Substitutions in a minibinder against bacterial ribosomal protein uL18

The starting design was a 66-residue minibinder set against uL18, a protein of the bacterial large ribosomal subunit.

Target: MNKNKLKAKRQWRRRKGARKTMIGTADKPRLAVYRSLNHVYAQVIDDLEGHTLASASTRDKGMGLDKTGGVEAAKAVGQKLAERASAAGVKKVVFDRGGFQYHGRVKALADGAREGGLQF

Starting binder: PPYNAFENIADVAEEYLDDKEKGKKKLQDIIENPEKYSHLFPAGHEDQKEFYKNMIEDIMKEFFDQ

In silico complex, binder last:
Amino acid sequence: MNKNKLKAKRQWRRRKGARKTMIGTADKPRLAVYRSLNHVYAQVIDDLEGHTLASASTRDKGMGLDKTGGVEAAKAVGQKLAERASAAGVKKVVFDRGGFQYHGRVKALADGAREGGLQF
Amino acid sequence: PPYNAFENIADVAEEYLDDKEKGKKKLQDIIENPEKYSHLFPAGHEDQKEFYKNMIEDIMKEFFDQ
């Protein structure tokens, strides 16, 4: 088993532990972030009703991204997510970084979402 | 609770760490037949089919291809 596979497996386990305590509601949905080696995914989720109110990722068509694995792309995803969440009436969220640390692409996504108007 | 699809799909993938071909088949079945696995997704996931397909493909690559 190579180092990259072991590292990815360890990150998934840490993420599971953190997410157990965080629940989004319609008034304050959960901004969930997931990242792979080359992509980031984010959703704004009402956990109680089981709805995704907005989503964005580096896989979205029309994002115009040259590179998908960098902090610039993650920030753009955050900005797009905030745009879509605002269109759905969302103002406040609870940020769910899961098992990912708050730096790099995760932080850049959060920064983009705040610049786009989400409060957290 | 089934309101976090990413975590649910990763849990499925972890069950197959010892048999990556079977794991790939399982995740592909979820991609192709999400209605069979609606318990893994929040309600209304039908509007997010492409988002989840992309996410599951990335999970498949992370767990089974490298």

Structures and outcomes alike came from computational prediction, with nothing measured. Below, residues belong to the binder unless marked as the target's, and the parent is the best design so far.

Helix 3 lay across the target's strands, with F51, Y52 and M55 covering the patch around target Y34, Y41 and Q43, while E57 and D58 paired with target R59. Helix 1 met a basic target helix, placing F6 against target W12 and R15.

1. With E7->Y and E62->W, the candidate was predicted to perform like the parent. In helix 1, position 7 traded a salt bridge to target R19 for packing against target W12 and K16. In helix 3, W62 stayed against target S36 but lost the hydrogen bond to the target L37 backbone. Gains and losses may have cancelled, and neither substitution was kept.

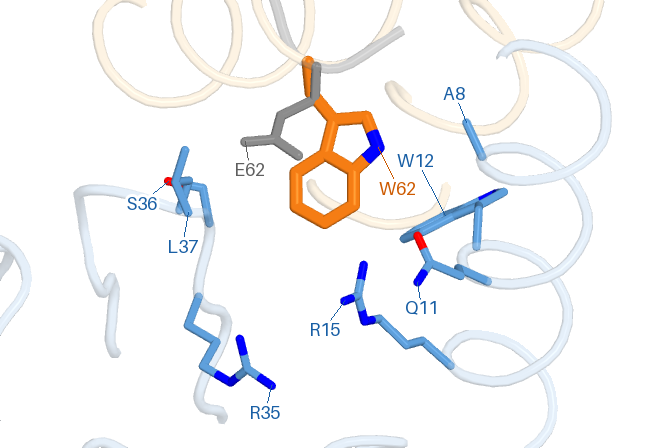
E62->W near target S36 and L37, with the old side chain gray, the new one orange and target residues blue. Throughout, dashed lines are the polar contacts of just the one model drawn; the description keeps to bonds found in a majority of the models.

2. For Y3->F, F51->Q and F63->H, computed affinity showed no real departure from the parent, which stayed. Loop residue F3 only grazed target D47, and H63 still met target W12. Q51 lost some packing but hydrogen-bonded to target Q43 and the target A56 backbone, perhaps compensating as the pose shifted.

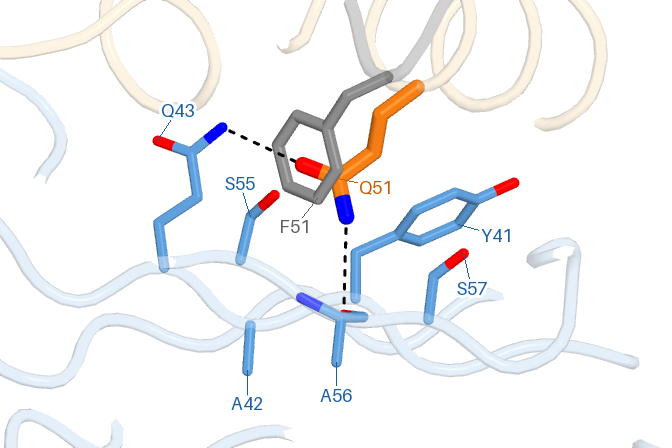
F51->Q among target Y41, Q43, A56 and S57.

3. After E62->Q alone, predicted affinity held, and the substitution was dropped. The amide bonded to target Y34 in place of the contacts with target S36 and L37, suggesting that position 62 did not need its charge.

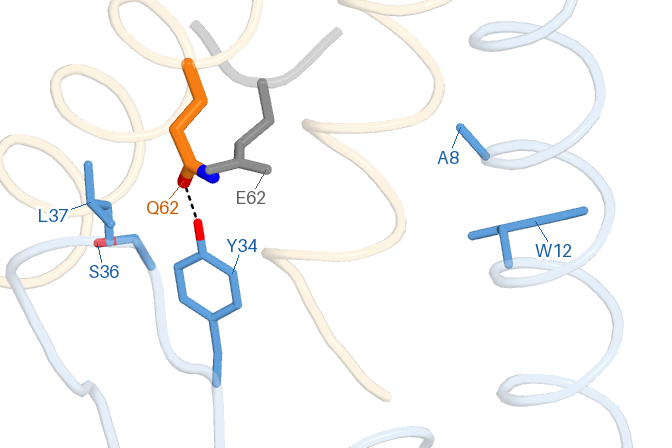
E62->Q beside target Y34, S36 and L37.

4. Applied to the parent, Q48->T and D58->Q strongly disfavored modelled binding. Loop residue Q48 had hydrogen-bonded to target S55, while D58 had bonded to target S36 and Y41 and paired with target R59. Disrupting these polar anchors was a plausible cause, but the candidate could not be placed reliably.

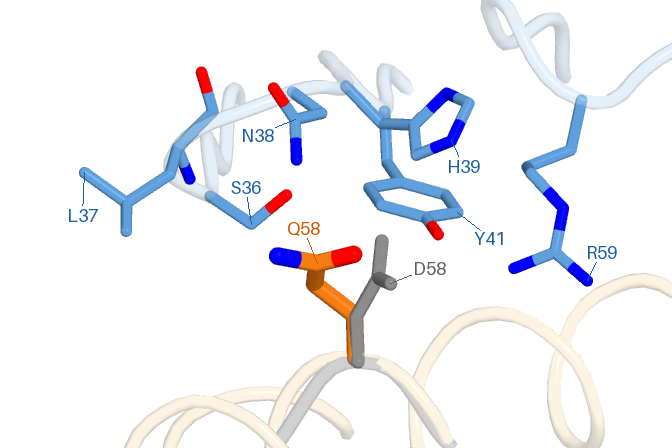
D58->Q laid onto the parent's pose, near target S36, Y41 and R59.

5. The Q66->Y candidate was expected to bind about as well as the parent and was set aside. The terminal glutamine had brushed target N2 and K5, and the tyrosine settled against target N2, apparently too peripheral a contact to matter.

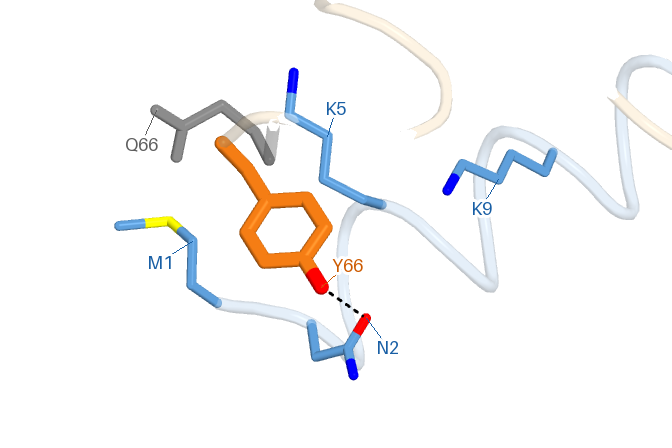
Q66->Y near target N2 and K5.

6. For Y52->H and D58->Q, the prediction was a decline in affinity. Y52 had both packed against and hydrogen-bonded to target Q43. No trustworthy pose showed the new contacts. D58->Q had now appeared in two losses, though never alone.

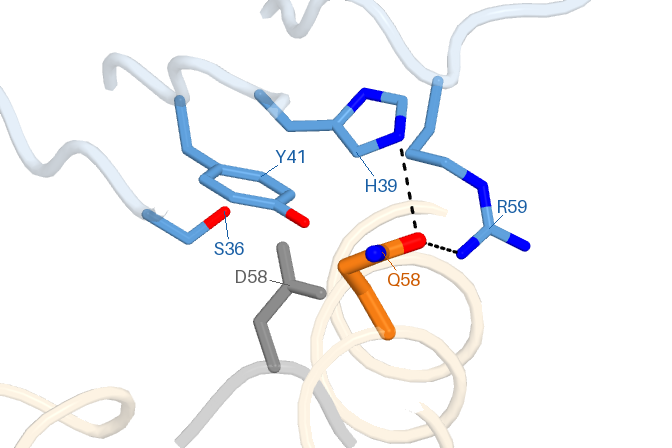
D58->Q with target S36, H39, Y41 and R59.

7. As a result of F51->Y, N54->E and Q66->E, computed affinity decreased. An added hydroxyl might have crowded the site of F51 on the target's strands, or glutamate might have disturbed the bonds from N54 to target R59. The pose was too uncertain to tell.

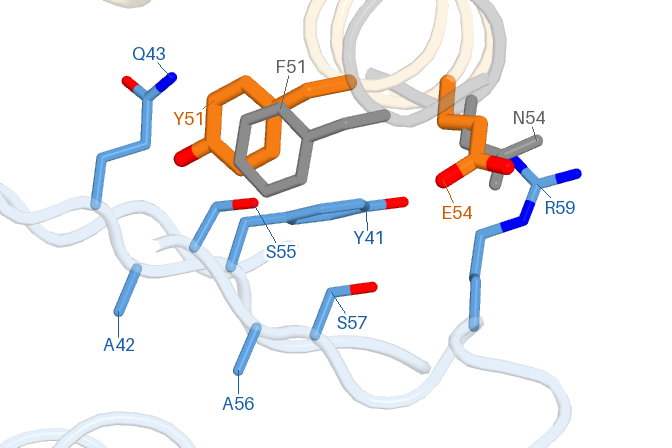
F51->Y and N54->E near target Y41, Q43 and R59.

8. Introducing F6->D was neutral for predicted binding, so the parent remained. Aspartate kept the contact with target Y34 but lost target W12 and R15. The binder shifted, and new hydrogen bonds from Y3 to target D47 and N4 to target R30 may have made up for the missing ring.

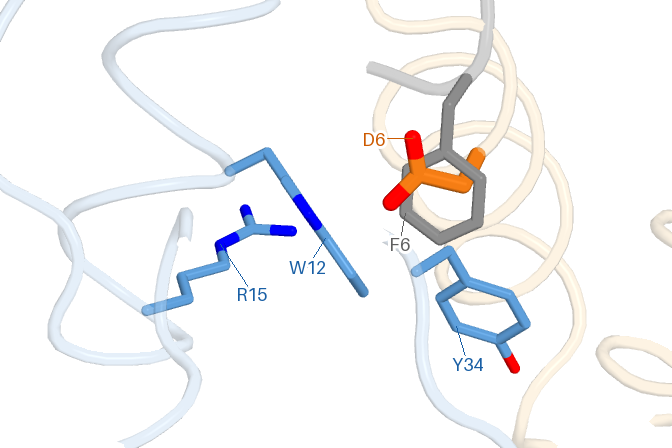
F6->D beside target W12, R15 and Y34.

9. With A10->L, the candidate was predicted to outperform the parent and replaced it. Alanine in helix 1 had made no stable contact, whereas leucine reached target R15, whose long aliphatic stem can support hydrophobic packing. The pose adjusted, bringing N4 against target I45 and moving F6 off target W12 and onto target V33.

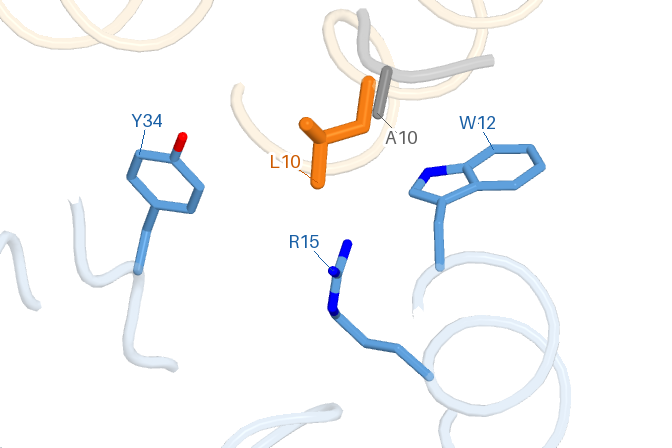
A10->L near target W12, R15 and Y34.

10. For N4->D, H39->E and N54->D, modelled affinity fell below the new parent's. D4 exchanged a hydrogen bond to target Q43 for a salt bridge to target R30, but sat near target D96, a possible source of repulsion. D54 added a salt bridge to target R59, and loop position 39 stayed off the interface.

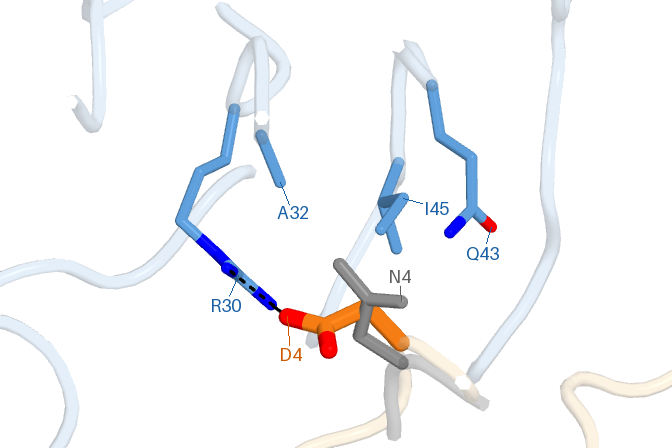
N4->D among target R30, Q43 and I45.

11. Following H39->E and K61->E, predicted affinity increased, and both were carried forward. Neither glutamate touched the target consistently. However, K61 in helix 3 had been close to target R59, so relief of repulsion was a likely contributor, as was greater negative charge facing a basic protein. E14 also gained a salt bridge to target K16.

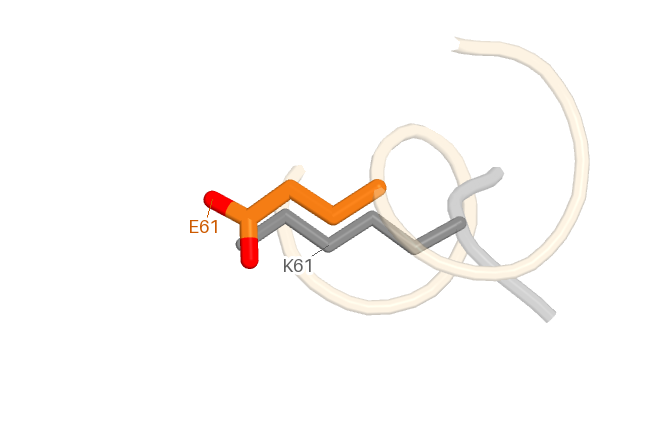
K61->E, with no target residue near enough to draw.

12. Added together, H45->V, N54->D and M60->K favored computed binding, giving a new parent. D54 met target R59 just as asparagine had, and positions 45 and 60 made no lasting contact, so local contacts did not explain the gain. The binder shifted, with N4 reaching target R30, F6 target F100, and L10 target R13. With H39->E and N54->D both accepted, N4->D became the main suspect in candidate 10.

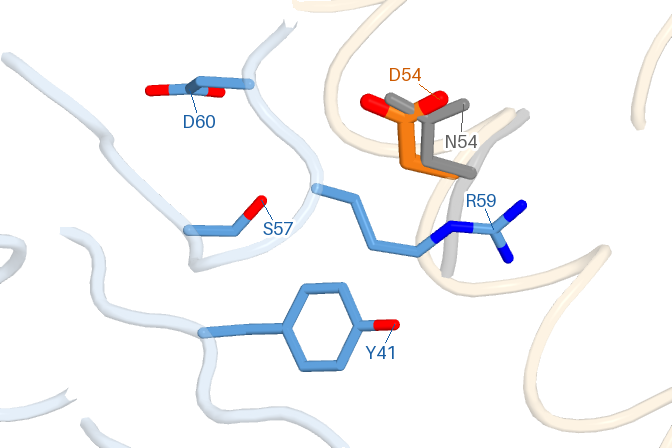
N54->D near target Y41, R59 and D60.

13. Carrying N4->P and L17->K, the candidate was predicted to underperform the parent by a wide margin. Proline rested against target R30 and A32 without asparagine's hydrogen bond. Lysine lost the packing of loop residue L17 against target K3 and L6, and may have been repelled by that basic helix. The pose moved, and D11 lost its salt bridge to target R10.

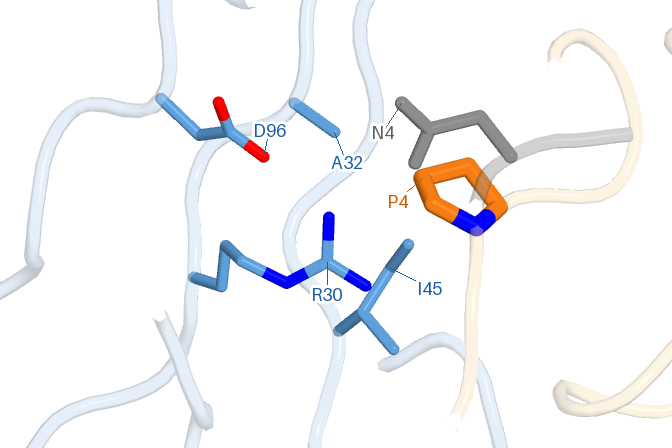
N4->P near target R30, A32 and I45.

14. For the reversions L10->A and E39->H, expected affinity declined. Alanine no longer reached target R13, and the contacts of N4 with target R30 and F6 with target F100 disappeared. This fitted the benefit of leucine in candidate 9, although losing the charge at noncontacting position 39 may have contributed.

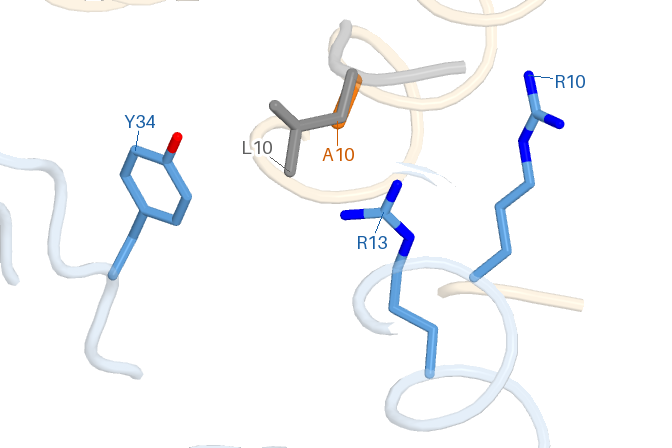
L10->A beside target R10, R13 and Y34.

15. As a result of L10->A, E14->G and D54->I, predicted affinity dropped sharply. Isoleucine preserved the contacts with target R59, which pointed toward helix 1 as the trouble. There, alanine let go of target R13, while glycine gave up packing against target K7 and a salt bridge to target R10, and may have loosened the helix.

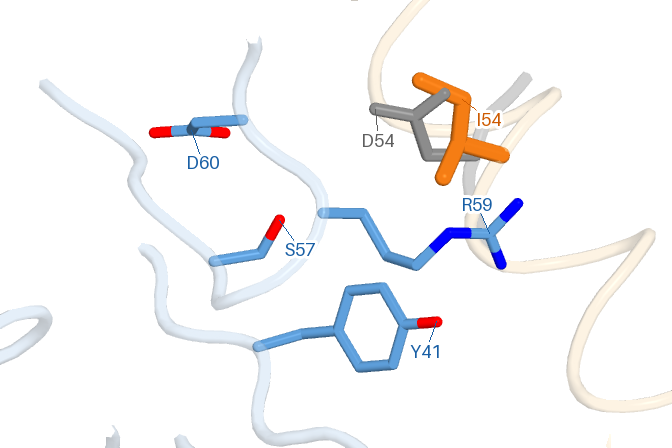
D54->I near target Y41, R59 and D60.

16. Applied to the parent, Q48->H and Y52->Q heavily disfavored modelled binding. H48 kept the hydrogen bond to target S55 and added one to the target T52 backbone, but Q52 scarcely reached target Q43, and the pose shifted. Losing tyrosine seemed the likelier cause, consistent with candidate 6, though it was not isolated.

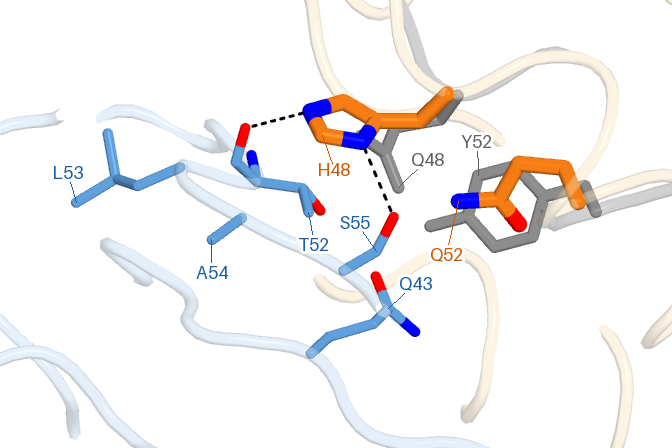
Q48->H and Y52->Q with target Q43, T52 and S55.

17. With F6->V, the candidate was predicted to match the parent and was not adopted. Valine retained target Y34 but lost target F100, while E7 gained salt bridges to target R10 and R13. As in candidate 8, the ring appeared dispensable.

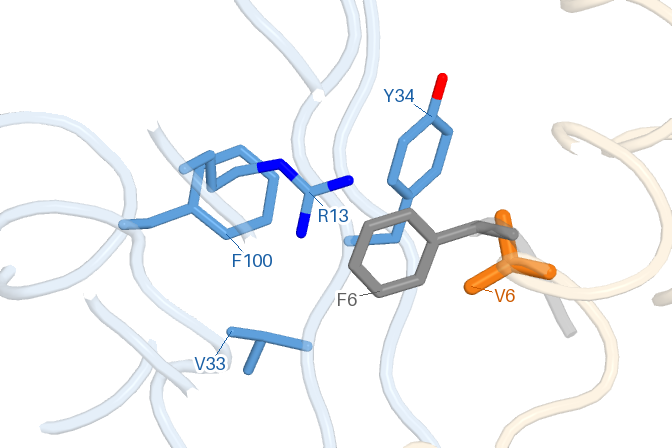
F6->V near target R13, Y34 and F100.

The best design overall was candidate 12, carrying A10->L, H39->E, H45->V, N54->D, M60->K and K61->E. It was predicted to bind far better than the start, with a confidently modelled interface.

Final binder: PPYNAFENILDVAEEYLDDKEKGKKKLQDIIENPEKYSELFPAGVEDQKEFYKDMIEDIKEEFFDQ

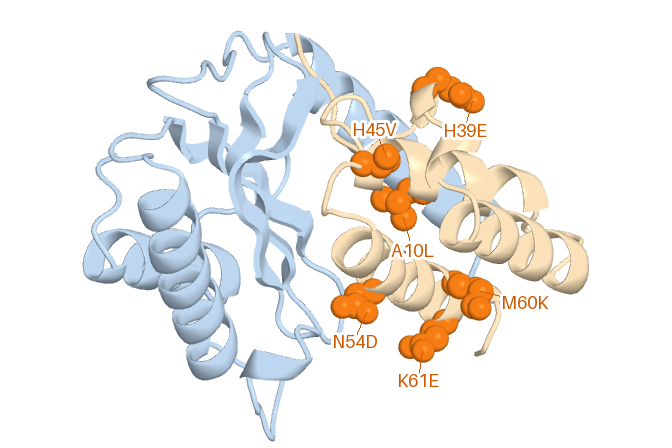
The final complex, with the target pale blue, the binder pale orange and side chains that differ from the start as orange spheres.

The predictions favored a binder that covered the target's strands and complemented its basic helix. On the strands, that meant F51 and M55 packing around target Y41, tyrosine at 52 against target Q43, and hydrogen-bonding Q48 and D58 facing target S55, S36 and Y41, although the evidence for 48, 52 and 58 came from paired substitutions. Along the helix, it meant leucines at 10 and 17 for packing, with acidic D11, E14 and D18 meeting target R10, R14 and K3. Near target R59, acidic side chains were preferred to lysine at 61.

Positions 6, 62 and 66 tolerated single substitutions, and 51 accepted glutamine in one combination. The changes to avoid, on these predictions, were shrinking L10 and, less certainly, stripping charge from E14, putting lysine at 17, or replacing N4, Q48, Y52 or D58.